Editing a helical minibinder against a DUF4111 protein

The surface covered by the binder was a mostly helical face of a DUF4111 domain-containing protein from Bacteroidota, where aromatic and aliphatic side chains lay among polar and charged ones. All structures and binding outcomes described here were computed, not measured.

Target sequence: MSPKDEFNELSFYTLAHPDTIYFIHQHIVDAFQAQTADKDTKPIGLVFSLVGLYLFMEKGYTGRAVQKAHMTLAQNKKTWPQLPLPVNRGSINVSDVLKSEPGQERDKMITDWCASVWHAYADWHTTIATLVKTELGV

Starting binder, 75 residues: LKSFSGKPPTDPEIYFFMQLGIIADAVASIDRRMAAAGRGDKPLSKEEKIFLDAAKKQAEELIQLYLDAIEKMNN

Co-folded model of the target and the binder:
Amino acid sequence: MSPKDEFNELSFYTLAHPDTIYFIHQHIVDAFQAQTADKDTKPIGLVFSLVGLYLFMEKGYTGRAVQKAHMTLAQNKKTWPQLPLPVNRGSINVSDVLKSEPGQERDKMITDWCASVWHAYADWHTTIATLVKTELGV
Amino acid sequence: LKSFSGKPPTDPEIYFFMQLGIIADAVASIDRRMAAAGRGDKPLSKEEKIFLDAAKKQAEELIQLYLDAIEKMNN
């Protein structure tokens, strides 16, 4: 099963099942897009994914709150920085998440996956935090 | 890619089109499960049918959310 096929399977799970973090589907989108970003990824795609991970990991945002934040960012700013990609993309991936048992174990593994990806982008934490404060006031 | 206005899409429009693509891929995965069950390859349990219906309903809501966001950027 390809990483994309695994992500689609996880998307089905997060769309169908209650989770302990309201609308956790947004968080798996951000984790997957940030972790799989390459040189052809549009700058806005990586930046929005990292903003989503920042808001989740550091501000405790729900997935719905992240979506609203993305929509506000999209209204305010037309251009986005191209951020260099780290060699280490995180210690947890979509395959690891799918190996966990559905329910609380998987919800925790999704959270750990998001943290793993966010920590791999440590070089850009200040850049993302500044952008969020400037554009969203938080 | 072109927006409904005939202009090249802006970066935010591209982002929300990408989000629609992610939802469409998830729906296609759901539809493949439905087709397999209809052929008798992988029968759906009562619980699985409930989760499938819930997933499609949430996907439809997300599609509308992203379409509304794109429309607002063009107005």

The binder laid two helices across this face. The first ran from the target's I44 and A74, past F7 and V29, to K4, E9 and F12. The second returned from F12 by way of L15 and F23 to M71. Each variant was made from the running best, initially the starting design, and compared with it.

The first variant carried Y66S, in the binder's second helix, where the tyrosine had hydrogen-bonded to the target's Q67 and rested against M71. It underperformed by a wide margin in silico and was discarded. The model could not place it on the target with confidence. Serine keeps a hydroxyl but has neither the reach nor the surface of the ring, so the size and shape of tyrosine probably mattered.

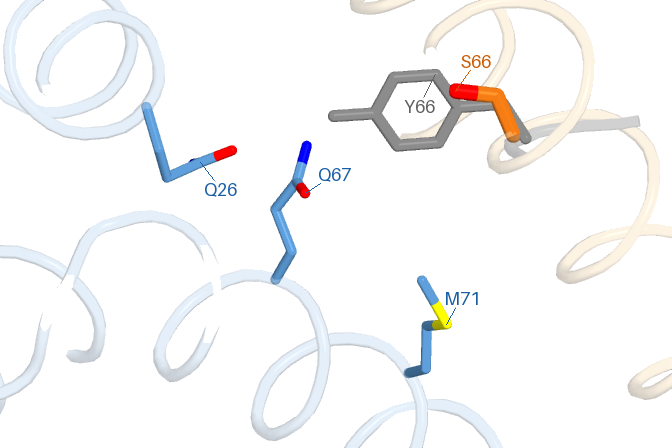
Y66S near the target's Q26, Q67 and M71, with the old side chain gray, the new one orange and target residues blue. Only one of the repeated predictions is pictured each time, with dashes for its possible hydrogen bonds; the text counts only contacts that most of the models share.

Y15L and I22P came together in the first helix. Y15 had lain against the target's I44 and F48 and hydrogen-bonded to H70, while I22 had met F7 and V29. By the model, this variant was far less likely to bind, and no reliable pose emerged. Leucine cannot form the tyrosine's hydrogen bond, and proline tends to break a helix, so either edit could have been responsible.

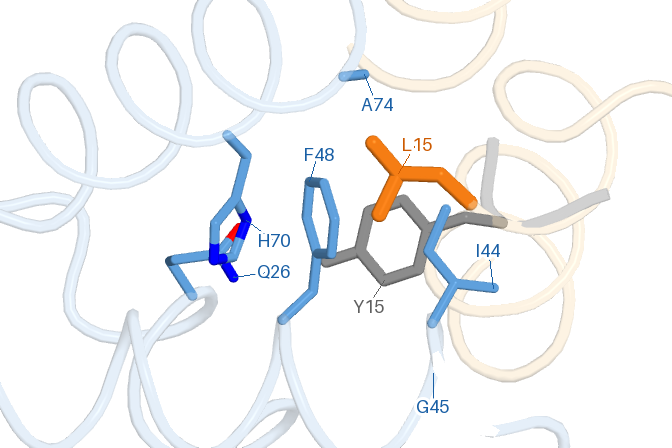
Y15L with the target's Q26, I44, G45, F48, H70 and A74.

I14D replaced a first-helix side chain that had leaned on the target's K42. The variant performed about as well as the running best in silico and was not kept. The aspartate still touched K42 and added a salt bridge to it, while the binder's L65 picked up Q67. An exposed salt bridge competes with water, which may explain why the new pairing brought no gain.

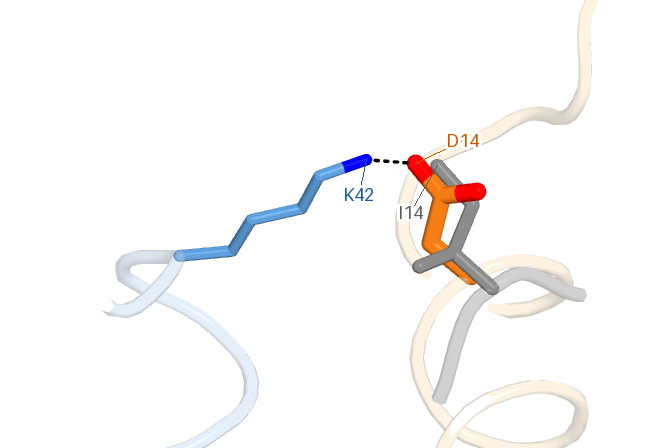
I14D beside the target's K42.

The next variant combined M18L and A55L. In the first helix, M18 had only grazed the target's Q33, and in the second, A55 had nestled against F12, L15 and A16. The pair underperformed badly in silico, leaving no trustworthy pose. An alanine in such close quarters may leave no room for leucine, although the edit at position 18 could also have contributed.

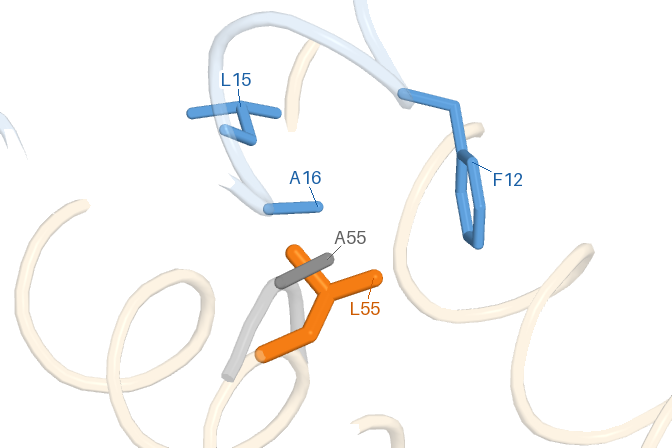
A55L among the target's F12, L15 and A16.

L62I and Y66R both altered the second helix, where L62 had contacted the target's F23 and Y66 had engaged Q67 and M71. The model judged this variant much less likely to bind and could not settle on a complex. Isoleucine branches close to the backbone and suits a helix less well than leucine, and arginine replaces a rigid ring with a flexible, charged chain. Their effects could not be separated.

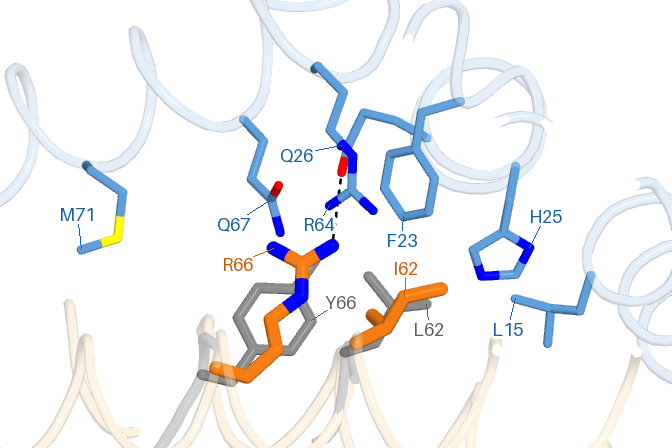
L62I and Y66R, with target residues including F23, Q67 and M71.

F16N removed a first-helix ring that had covered the target's M71 and A74. This variant underperformed in silico, so the starting design remained the running best. The asparagine made no lasting contact with the target. The binder's P12 also left I44, although Y15 gained packing against H70 and S29 against F12. A small amide was probably a poor substitute for phenylalanine on this nonpolar patch.

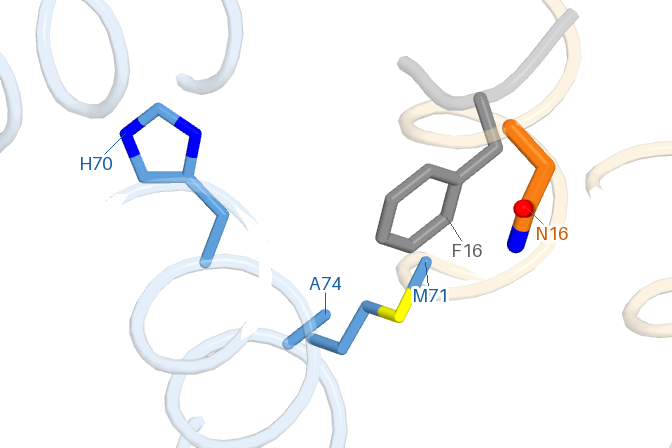
F16N next to the target's H70, M71 and A74.

R39K lay in the loop between the binder's helices, where the arginine had no regular contact with the target. The variant outperformed the starting design in silico and became the running best. Lysine kept the positive charge and likewise stayed clear of the target, so the contacts did not explain the gain.

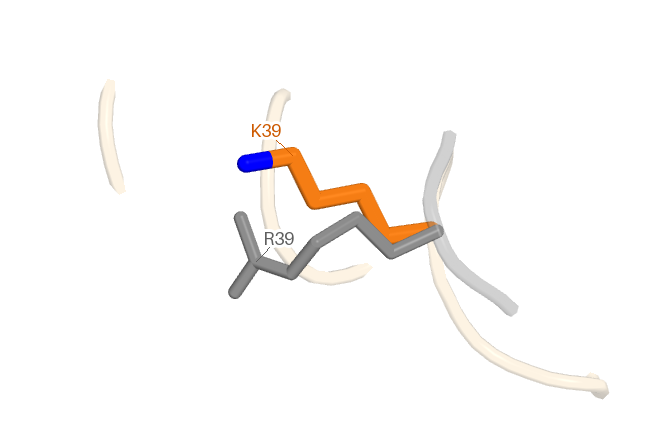
R39K, with no target residue near enough to be drawn.

D11N and A54S were then made together. D11, early in the first helix, had rested on the target's I44, and A54, in the second, on A16. By the model, the result was far less likely to bind, and both edits were dropped. N11 only brushed I44, K78 and T79, S54 scarcely reached L15 and A16, and the binder's A69 lost M71. The interface seemed to loosen in several places. Removing a charge and putting a hydroxyl beside nonpolar residues were both possible causes.

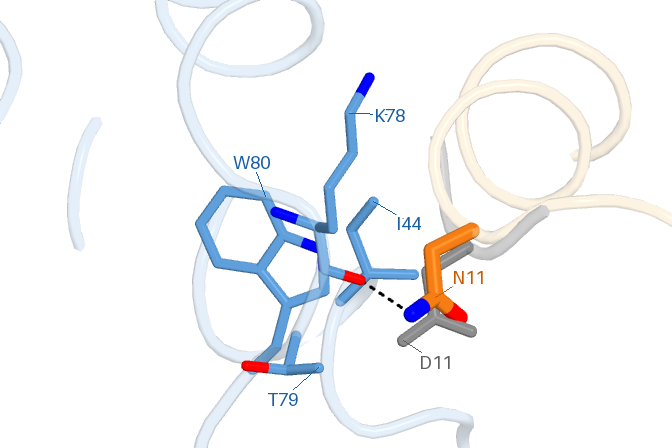
D11N with the target's I44, K78, T79 and W80.

Q58L and E61D changed the middle of the second helix. In the running best, Q58 had hydrogen-bonded to the target's backbone at L15 and H17 and lain against L15 and F23, while E61 had no stable partner on the target. This variant was more likely to bind, by the model, and both edits were carried forward alongside R39K.

The binder shifted on the target, with L58 against F23 and D61 in a salt bridge with R64. In the first helix, D11 gained contact with A74 and a hydrogen bond to W80, and I14 reached I44. Meanwhile P12 and Y15 let go of I44, and F16 left M71. Leucine suits an aromatic neighbor and aspartate complements arginine, but the gain could have come from either edit or from the new seating as a whole.

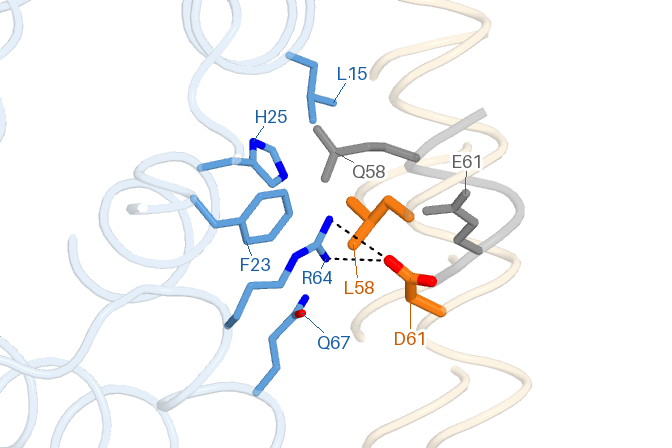
Q58L and E61D near the target's L15, F23, H25, R64 and Q67, with the old binder superimposed on the new pose.

L58D next replaced the leucine that sat against the target's F23. In silico it underperformed severely, and leucine stayed. The aspartate made only a glancing contact with T20, and the binder moved again. Its D11 gave up I44, A74 and W80 for a salt bridge with K42, while P12 met I44 and I14 met K42. Since both glutamine and leucine had lain against F23, a short, charged side chain was probably ill suited to that ring.

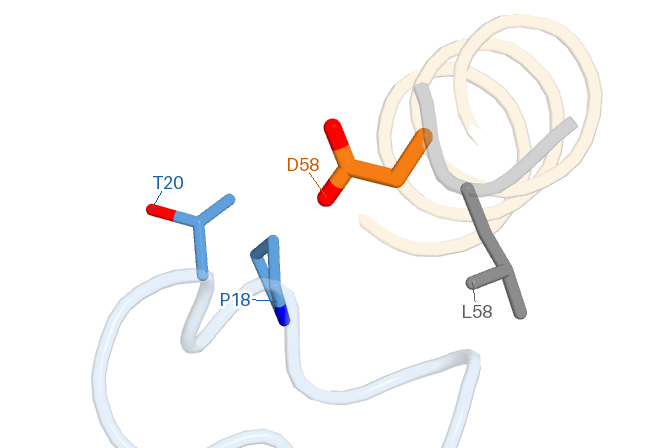
L58D near the target's P18 and T20, with the old binder superimposed on the new pose.

Another variant paired Y66R with K72R toward the end of the second helix. By this point Y66 touched the target's M71 only lightly, as K72 did Q75. The model found it far less likely to bind and gave no dependable pose. K72R is a conservative change, and every replacement of Y66 so far had accompanied a large loss, so suspicion fell on Y66R, though it was never tested alone.

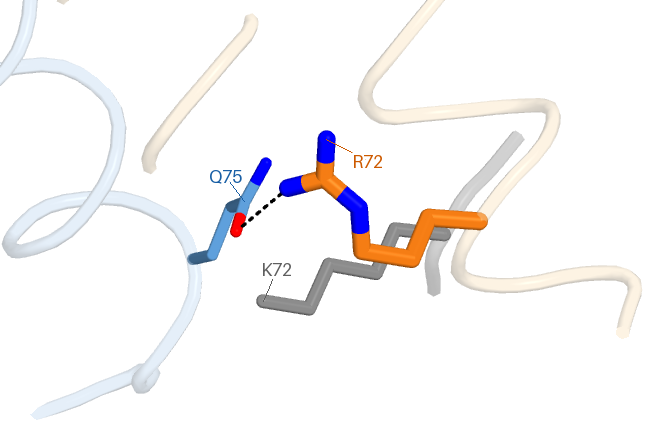
K72R beside the target's Q75.

E47W sat near the start of the second helix, where the glutamate had lain against the target's F12. The variant underperformed the running best by a long way in silico, and its placement was uncertain. Tryptophan might seem a natural partner for phenylalanine, but its rigid double ring may not have fitted a space that accepted a slender, flexible glutamate.

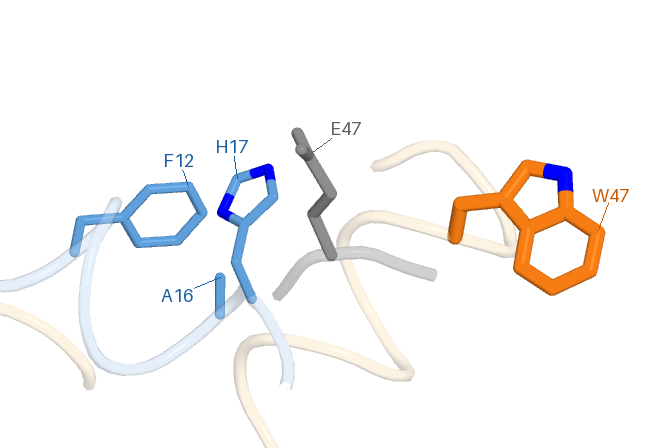
E47W near the target's F12, A16 and H17, with the variant superimposed on the earlier design's pose.

M34R, late in the first helix, replaced a methionine that had made no consistent contact with the target. By the model, this variant was more likely to bind, and it took over as the running best. The arginine found no steady partner on the target either, and a hydrogen bond from the backbone of the binder's A69 to the target's Q75 disappeared. Nothing in the contacts accounted for the improvement.

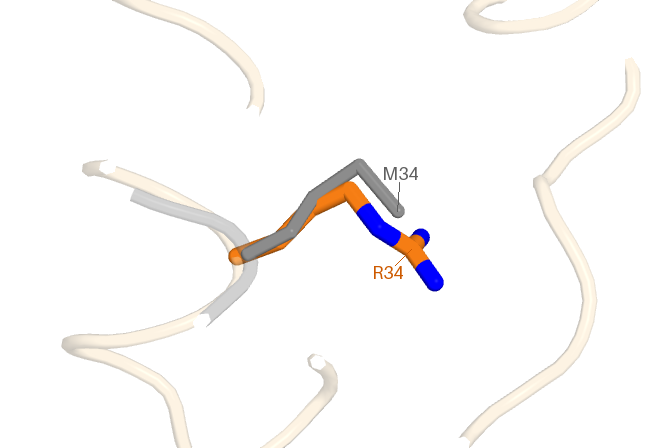
M34R, with no target residue close enough to appear.

L65Y enlarged a second-helix residue that had fitted against the target's Q67, K68 and M71. It underperformed in silico and was set aside. The tyrosine retained only M71. Elsewhere the binder's I22 gained Q33, but D11 and P12 lost A74, and Y15 lost its hydrogen bond to H70. The longer ring may have propped this end of the binder away from the target.

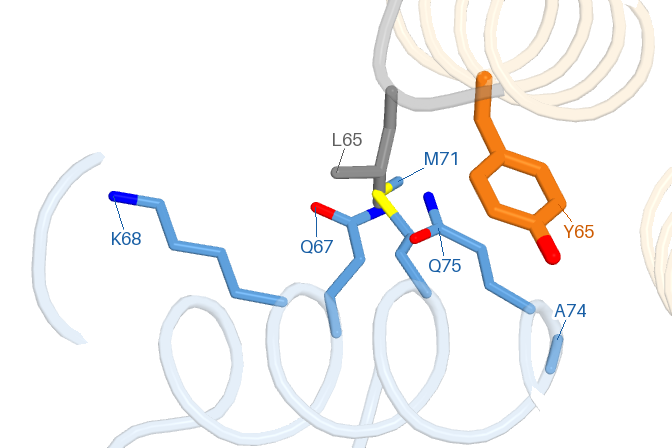
L65Y among the target's Q67, K68, M71, A74 and Q75.

Y66W exchanged one aromatic residue for another at a position that had only skimmed the target's M71. The model rated it less likely to bind than the running best, so tyrosine was retained. Tryptophan made the same faint contact, while the binder's Q19 lost a hydrogen bond to Q26 and L65 lost K68. Aromatic character alone did not seem to be enough. Tyrosine's particular shape may have helped to position neighboring binder residues even when it hardly met the target itself.

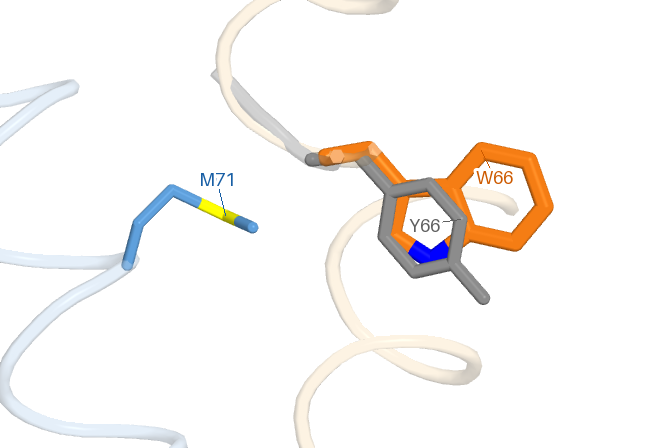
Y66W next to the target's M71.

D11W replaced the aspartate that had contacted the target's I44, A74 and W80 and hydrogen-bonded to W80. The variant was about as likely to bind, by the model, and was not adopted. Tryptophan kept those neighbors, added P43 and hydrogen-bonded to the backbone of K78 instead. The binder's Y15 and M18 both reached I44, while M18 left G45. In this pose, position 11 apparently had room for a large ring and did not require a negative charge, but the wider contact brought no predicted benefit.

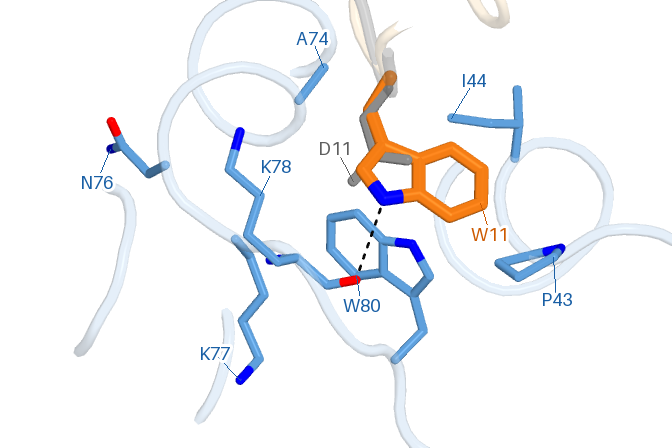
D11W with target residues including P43, I44, A74, K78 and W80.

A24G removed a first-helix methyl group that had no persistent contact with the target. In silico the variant matched the running best, which stayed as it was. Glycine also made no contact. It usually destabilizes a helix, but any such cost did not show here.

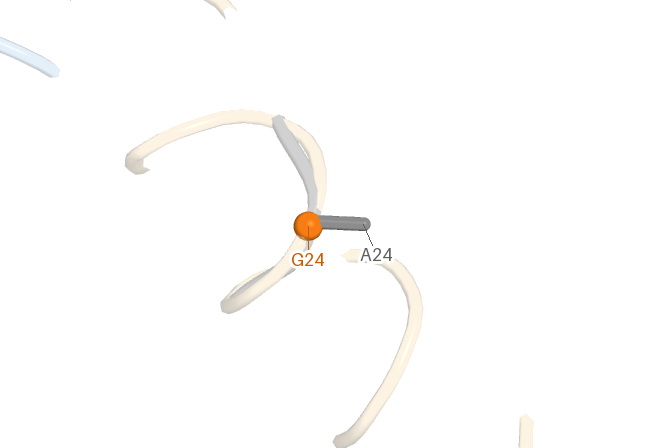
A24G, with no target residue within drawing range.

E71A shortened a side chain near the end of the second helix that had not engaged the target. The likelihood of binding was essentially unchanged, by the model, and the edit was not kept. Alanine stayed off the target too, and the binder's distant I50 lost contact with P18. The charge at this position appeared dispensable.

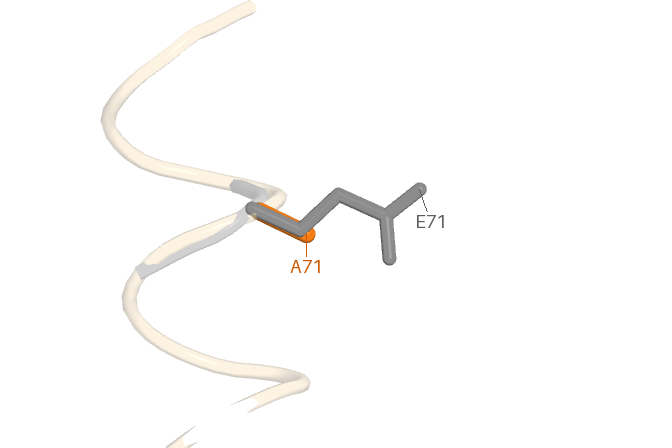
E71A, with no target residue near enough to be shown.

I14V and Q64E edited one helix each. I14 had rested on the target's I44, while Q64 had no regular partner there. The pair performed on a par with the running best in silico and was not carried forward. Valine still reached I44, and glutamate remained off the target. The binder's D61 gained a hydrogen bond to Y22, while M18 lost G45 and L58 lost F23. These small edits seemed to be tolerated, and the L58 contact with F23 was apparently not indispensable in itself.

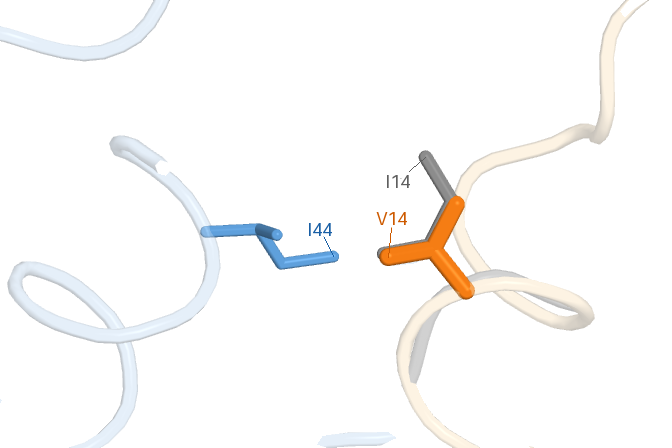
I14V against the target's I44.

The best design overall was therefore the one carrying M34R, R39K, Q58L and E61D. It far outperformed the starting design in silico, and its interface was predicted with confidence.

Final binder: LKSFSGKPPTDPEIYFFMQLGIIADAVASIDRRRAAAGKGDKPLSKEEKIFLDAAKKLAEDLIQLYLDAIEKMNN

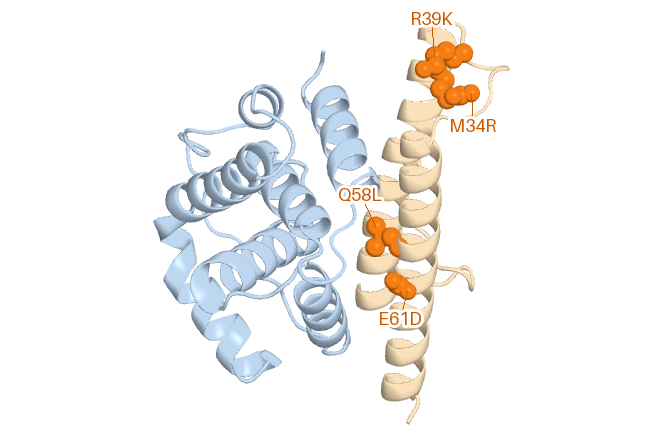
The final complex, with the target pale blue, the binder pale orange and the side chains that differ from the start as orange spheres.

For this target, the predictions favored closely fitted, largely nonpolar contacts supported by polar ones. On the binder's first helix, Y15 lay against the target's F48, H70 and M71 and hydrogen-bonded to H70, I22 covered F7 and V29, and I30 met F12. D11 and Q19 hydrogen-bonded to W80 and Q26, and D25 and R33 paired with the oppositely charged K4 and E9. On the second helix, E47, F51 and A54 lined the patch formed by the target's F12, L15 and A16. Leucine at 58, near F23, was favored together with aspartate at 61, and leucine at 65 suited the site formed by Q67, K68 and M71.

The predictions also favored keeping phenylalanine over asparagine at binder position 16, and tyrosine at 66. They argued against aspartate at 58 and bulky rings at 47 and 65. Proline at 22 and leucine at 55 deserved caution, though each was tried only alongside another edit. Positions 14, 24, 64 and 71 accepted the changes tried, as position 11 accepted tryptophan, without predicted gain. Arginine at 34 and lysine at 39 were favored although neither held a steady contact with the target.